# Side-chain changes in a nanobody designed against a DUF1579 protein

The target is a DUF1579 domain-containing protein from Actinomycetes.

Target sequence, possibly one domain of the protein: MDDELRRLDRLTGTWKVTGGVTGTTTYEWLDGGHFLVQRGVLDHDGHRVSMTEIIGRDHPFGEEPGTEIKARAYDADGNTLDYVYELDGDTLTIWGGFKGSPGYFRGTFDATGDRLTGDWVYPGGGYHAEMERIA

Starting nanobody, numbered sequentially along the chain: QVQLQESGGGLVQPGGSLRLSCIASGRISDSEIVGWFRQVPGKERTFVSGISWKDGSTYYVNSVKGRFTISRDRAKNTVYLQMNSLKPEDTAVYYCAAGRLFSSDFYWGQGTQVTVSS

Structure prediction before any mutation:
């Protein structure tokens, strides 16, 4: 119902990404509805990388699930990157590594839900990003 | 193979102060953030404060802003956390950690207990 993880359903579909990075990305739920998977191919400063990210709550076998929405991305260069997702109303925040991180994305869905506009911010840099749902 | 060693934890009354230190066994990279996390039993580690090794920019979660001050001494490979106006809610094991943002390669100290009790 108003489960924060379920509200990430707003991301499902295929998106064209523009701004400081360019490319396409898709989000879809894994069977069971507990994990959202992003698969994308993005170009940043001429470096094109494909990646897969799995988003959801940790649930160690035989234990209670965690409360944070965590993610790990795996890219074609062999990097593993960790994130924490928060969705507050129309505002999506993706913390790099841990909640409160100085490296994060913050963006806002428009009224249609088909456009997400925001910025990655981190020490020494950052870039603007726009996403438009195309399927 | 850089290792982090915390010190300065202890028992203190509400309103008191402690200063935590974190000494690295080798050179901390200019691309790294060094900082402090804390953990209460049964809960996840949460970020408290960090400092960019290169330019000294500091970061704090709201619950400690104005009460805690992070600093670094590059020559000594040391990061400090001055904790003032301590509250019972600050009771936790405090871990020093360093790494690059967005990386899974953060490395951690063994932790030091801070207990704020009347």
């Amino acid at each position: 119902m108003d489960d924060e993880l379920r509200r990430l359903d707003r991301l499902t579909g295929t998106w064209k990404v523009t701004g400081g990075v360019t490319g396409t990305t898709t989000y879809e739920w894994l069977d069971g509805g507990h994990f959202l998977v992003q698969r994308g191919v993005l170009d940043h400063d001429g470096h094109r990388v494909s990646m897969t990210e799995i988003i959801g709550r940790d649930h160690p076998f035989g234990e209670e699930p965690g409360t944070e929405i965590k993610a790990r991305a795996y890219d074609a260069d062999g990097n593993t990157l960790d994130y924490v997702y928060e969705l507050d109303g129309d505002t999506l925040t993706i913390w790099g590594g841990f909640k409160g991180s100085p490296g994060y994305f913050r963006g806002t869905f428009d009224a249609t839900g088909d456009r997400l506009t925001g910025d990655w911010v981190y020490p020494g840099g950052g870039y603007h990003a726009e996403m438009e749902r195309i399927a | 193979q850089v290792q982090l060693q915390e010190s300065g934890g202890g028992l203190v009354q509400p309103g008191g102060s402690l200063r935590l230190s974190c000494i690295a066994s080798g050179r901390i990279s200019d691309s790294e953030i060094v900082g402090w996390f804390r953990q209460v039993p049964g809960k996840e580690r949460t970020f408290v404060s960090g400092i960019s090794w290169k330019d000294g920019s500091t970061y704090y979660v709201n619950s400690v802003k104005g009460r805690f001050t992070i600093s670094r001494d590059r020559a000594k490979n040391t990061v400090y956390l001055q904790m003032n106006s301590l509250k019972p809610e600050d009771t936790a094991v405090y871990y020093c950690a360093a790494g690059r943002l967005f990386s899974s390669d953060f490395y951690w100290g063994q932790g030091t207990q801070v207990t704020v009790s009347s």

All structures and binding outcomes here come from computation, and none has been measured.

1. It seems that S104F, placed in CDR3 of the starting nanobody, is highly favorable to predicted binding. The serine hydrogen-bonds to target T80, whereas the phenylalanine lies against target K70, D82, Y83 and G97 and makes a hydrogen bond to D82 involving the backbone. Nanobody E44 also trades its packing against target E68 for a salt bridge with K99. The ring probably helps by covering much more surface than serine can. This design becomes the current lead.

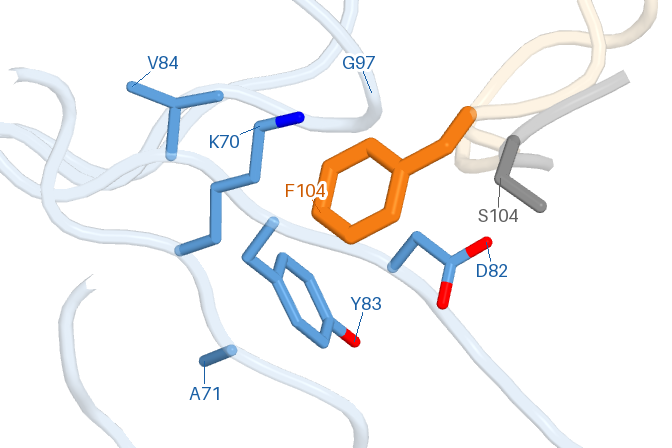
S104F near target K70, D82, Y83 and G97, with the old binder laid onto the new pose, the old side chain gray, the new one orange and target residues blue. In every panel, a dashed line is a polar contact in that particular model; only those that persist from model to model count as bonds in the text.

2. Computed against the current lead, I33F in CDR1 is strongly positive for binding. Isoleucine only grazes target P102, but phenylalanine packs against both P102 and F98. Nanobody F102 also gains contact with target Y122. Aromatic rings fit well against proline and against other aromatics, which may explain the gain. The current lead now carries S104F/I33F.

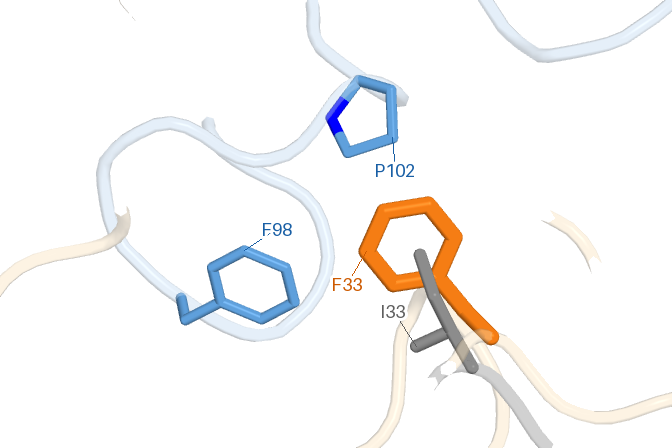
I33F beside target F98 and P102.

3. On this prediction, the reversion F104S would make binding weaker. Serine returns to target T80, with both side-chain and backbone hydrogen bonds, and gives up the ring's contacts with K70, D82, Y83 and G97. Nanobody E44 settles against target T67 and E68, while nanobody F102 loses target Y122. The polar contacts apparently do not repay the lost packing, and F104 stays.

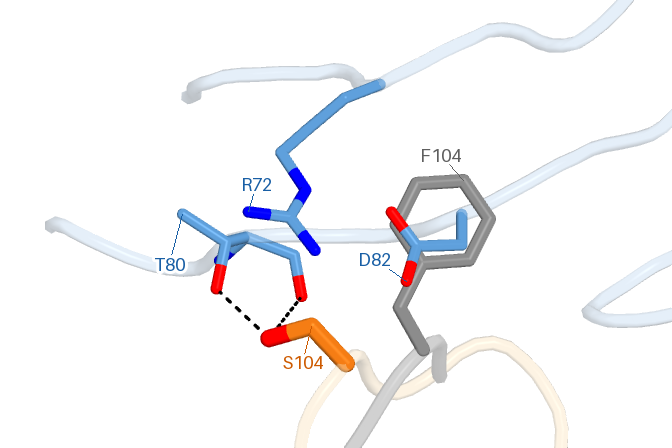
F104S near target R72, T80 and D82, with the old binder laid onto the new pose.

4. S103G, in CDR3 of the current lead, appears very unfavorable to predicted binding. The serine only brushes target D82 and G97, yet the glycine design has no reliable pose. Such light contacts do not explain so large a loss. One possibility is that serine helps shape the loop between nanobody F102 and F104. The change is dropped.

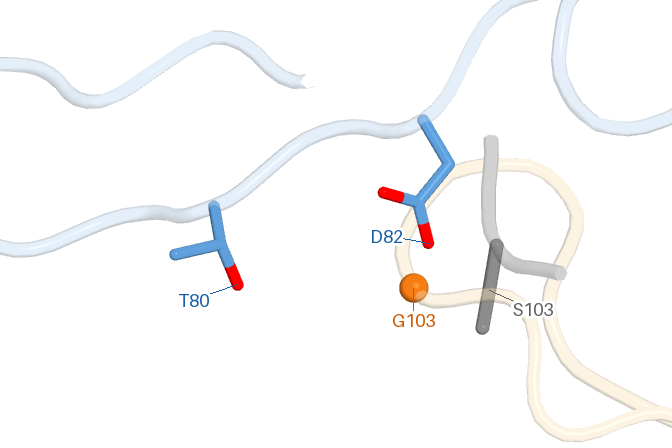
S103G near target T80 and D82, with the variant laid onto the earlier design's pose.

5. The computed outcome of F102Q, also in CDR3, is strongly negative for binding. In the current lead, this phenylalanine packs against target Y83, G96, G103, W120 and Y122, and its backbone hydrogen-bonds to that of D82. With glutamine, the nanobody cannot be placed with confidence. A flexible polar amide is probably a poor occupant for a site lined with aromatics and glycines, so F102 remains.

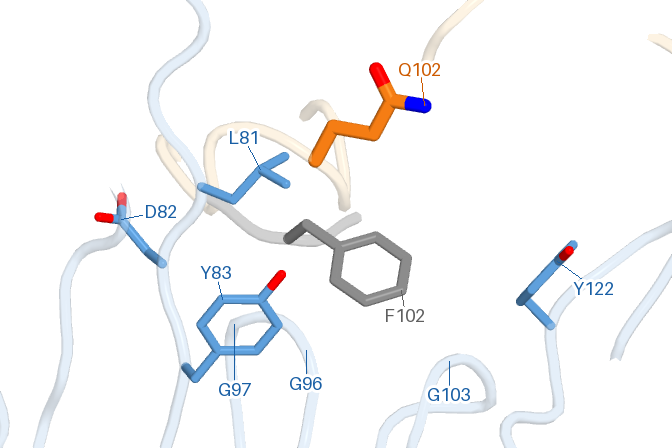
F102Q among target Y83, G96, G103 and Y122, with the variant laid onto the earlier design's pose.

6. By prediction, F102L would make binding much weaker than in the current lead. Leucine keeps the position hydrophobic, but again no dependable pose emerges. Taken with the glutamine result, this suggests that the site needs the size and flatness of a ring, which can lie close over the target's glycines and meet its aromatics. Leucine is not adopted.

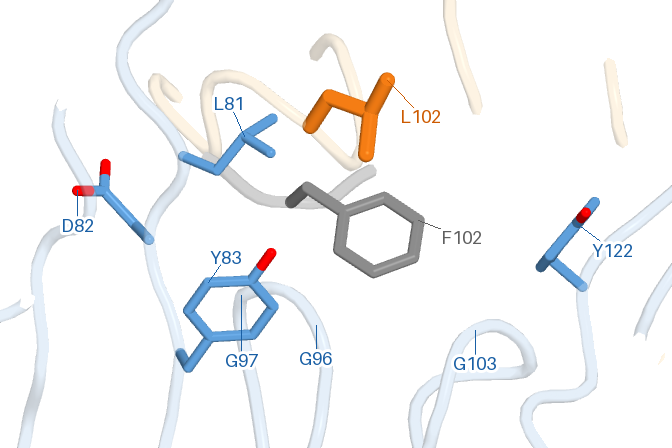
F102L among target Y83, G96, G103 and Y122, with the variant laid onto the earlier design's pose.

7. It seems that Y59F, in CDR2 of the current lead, is of little consequence for predicted binding. Both side chains rest against target P102 and P123. The change removes only the hydroxyl group, which therefore appears to contribute little. With no clear gain, the current lead keeps Y59.

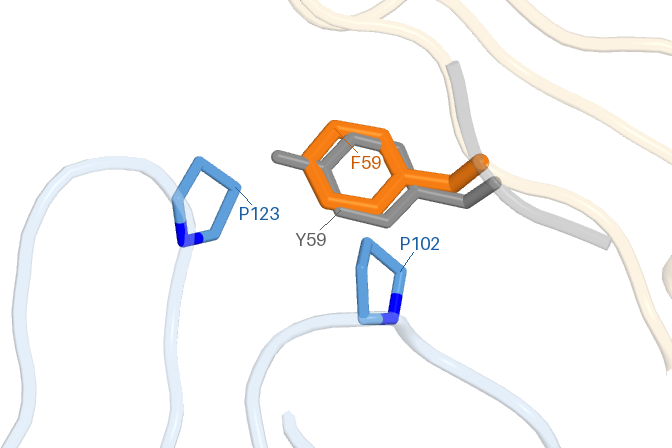
Y59F beside target P102 and P123.

8. Computed against the current lead, S103A is strongly negative for binding. The serine's light touch on target D82 and G97 gives way to an uncertain pose. Alanine lacks glycine's unusual backbone freedom, so flexibility alone is unlikely to explain the losses here. Both replacements remove the hydroxyl, which may matter in a way the target contacts do not show. S103 is retained.

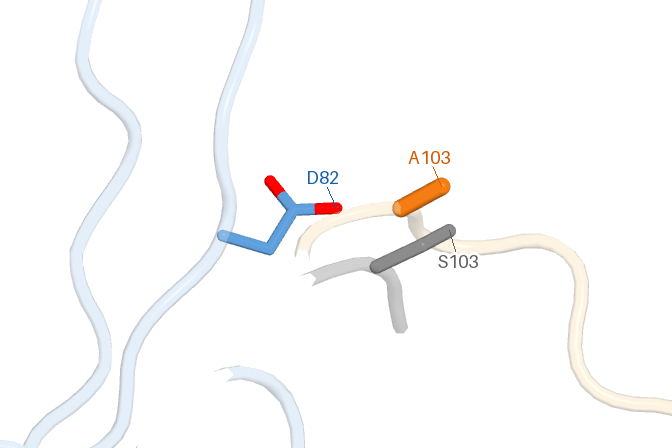
S103A near target D82, with the variant laid onto the earlier design's pose.

9. On this prediction, S103H would make binding weaker, though by less than glycine or alanine. Histidine skims target T80 and L81 as well as D82 and G97, without packing firmly on any of them. Its polar ring may partly stand in for the hydroxyl while fitting less well, but the contacts leave the cause open. The current lead keeps serine.

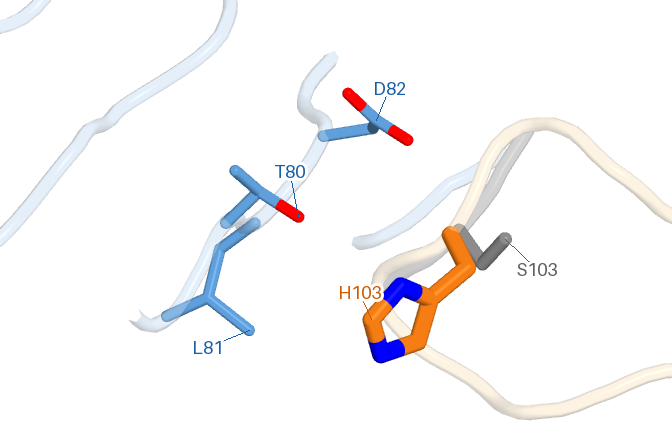
S103H near target T80, L81 and D82.

10. F33V, placed in the current lead, looks very unfavorable to predicted binding. Where phenylalanine meets target F98 and P102, valine makes no lasting contact. Nanobody F102 gains a backbone hydrogen bond with target G96 but loses its packing against Y122. Like the original isoleucine, valine is branched close to the backbone and probably lacks the reach this site needs. It is set aside.

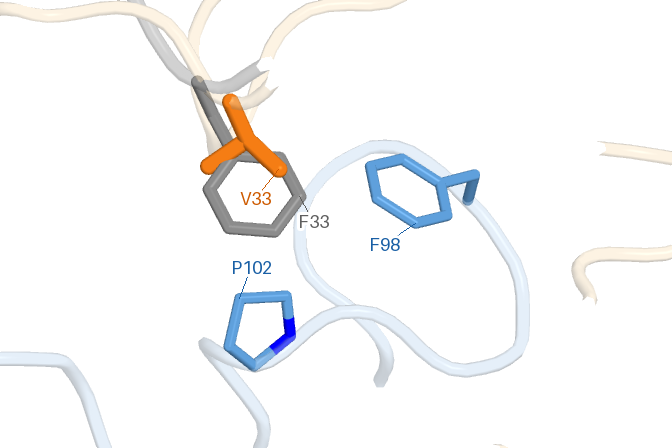
F33V near target F98 and P102.

11. The computed outcome of F106L, in CDR3 of the current lead, is negative for binding. The phenylalanine sits against target F98, whereas leucine has no persistent target contact and the nanobody adopts a different pose. The contact between the rings may help to fix the binder's orientation, although the altered pose makes the cause hard to isolate. F106 stays.

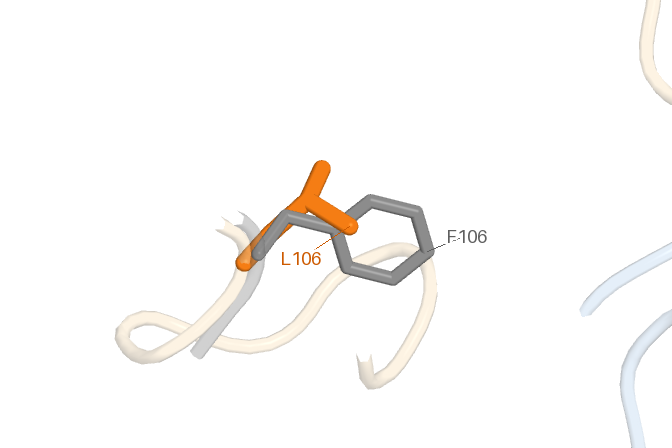
F106L, with the old binder laid onto the new pose and no target residue close enough to be drawn.

12. By prediction, Y59N would make binding much weaker than in the current lead. Asparagine keeps target P123 but loses P102, and other contacts rearrange. Nanobody F33, F47 and L101 all leave target F98, with F33 picking up P123 and F47 picking up P102, while nanobody W108 moves onto F98. Since phenylalanine is tolerated at position 59, the ring is probably what holds the original arrangement together. The change is not kept.

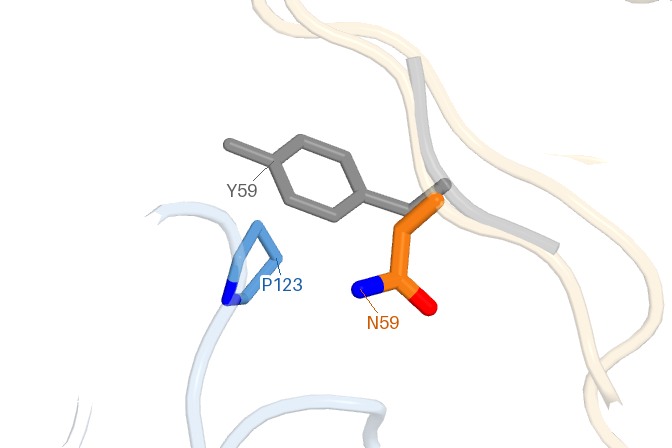
Y59N near target P123, with the old binder laid onto the new pose.

13. It seems that L101F, in CDR3 of the current lead, is highly unfavorable to predicted binding. Leucine nestles against target F98, P102 and P123, but the phenylalanine design yields no trustworthy pose. The space is probably too tight for a larger, rigid side chain, even on a surface that accepts rings elsewhere. L101 remains.

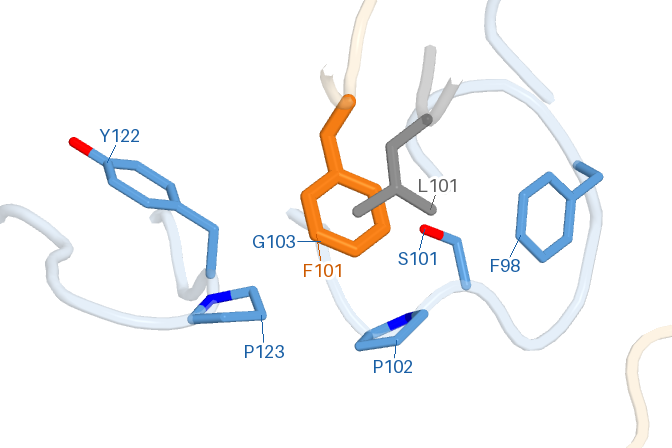
L101F near target F98, P102, Y122 and P123.

14. Computed against the current lead, F33L is negative for binding, though less so than F33V. Leucine still reaches target F98 and P102, but nanobody F102 loses target Y122, a contact also missing with valine or isoleucine at position 33. The ring may therefore both fill its own site better and help to seat CDR3. F33 is retained.

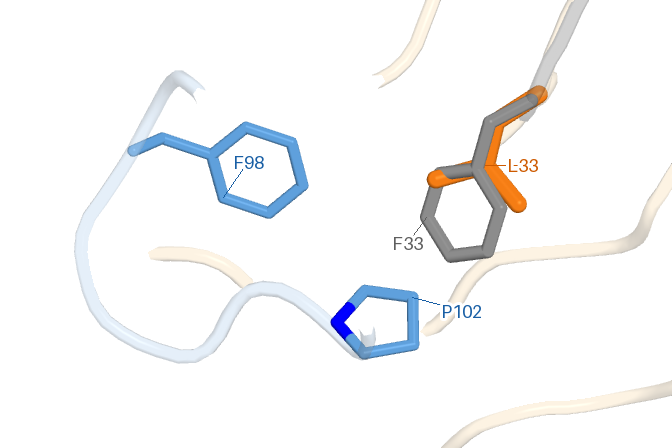
F33L beside target F98 and P102.

15. On this prediction, S52M in CDR2 would make binding stronger. Serine scarcely reaches target P123, while methionine packs against it. The longer, flexible, nonpolar side chain probably extends the cover that nanobody Y59 and L101 already give this proline. The change joins the current lead.

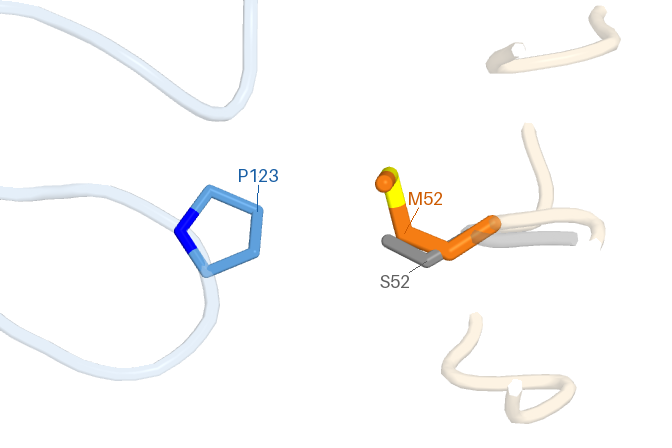
S52M beside target P123.

The best design overall carries I33F/S52M/S104F. It has a confidently modelled interface and is predicted to bind far better than the starting nanobody.

Final sequence: QVQLQESGGGLVQPGGSLRLSCIASGRISDSEFVGWFRQVPGKERTFVSGIMWKDGSTYYVNSVKGRFTISRDRAKNTVYLQMNSLKPEDTAVYYCAAGRLFSFDFYWGQGTQVTVSS

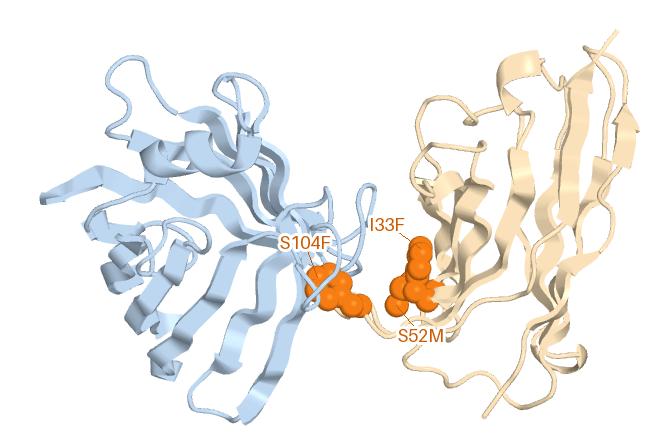
The whole final complex, with the target pale blue, the binder pale orange and the side chains that differ from the start as orange spheres.

Against this target, the predictions favor close nonpolar packing in two neighboring regions. The first, mostly on the target's strands, calls for aromatic rings from CDR3. Nanobody F102 occupies the site formed by target Y83, G96, G103, W120 and Y122, while nanobody F104 covers target K70, D82, Y83 and G97. Both also hydrogen-bond to target D82. Between them, serine is preferred at position 103, for reasons the contacts do not reveal.

The second region comprises the target's loop residues F98, P102 and P123. Here the predictions favor a nanobody with phenylalanine at 33 and 106, tyrosine or phenylalanine at 59, leucine at 101 and methionine at 52. Framework F37 and F47 also lie against target F98, and framework E44 pairs with target K99, but these positions are untested. So are the effects of the like charges that remain, nanobody E44 near target E68 and nanobody D105 near target D82.

The predictions argue against replacing the rings at nanobody positions 33, 59, 102, 104 and 106 with smaller aliphatic or polar side chains, even when hydrogen bonds are gained. They also argue against a ring at 101, and against treating a residue such as S103 as free to change merely because it makes little contact with the target.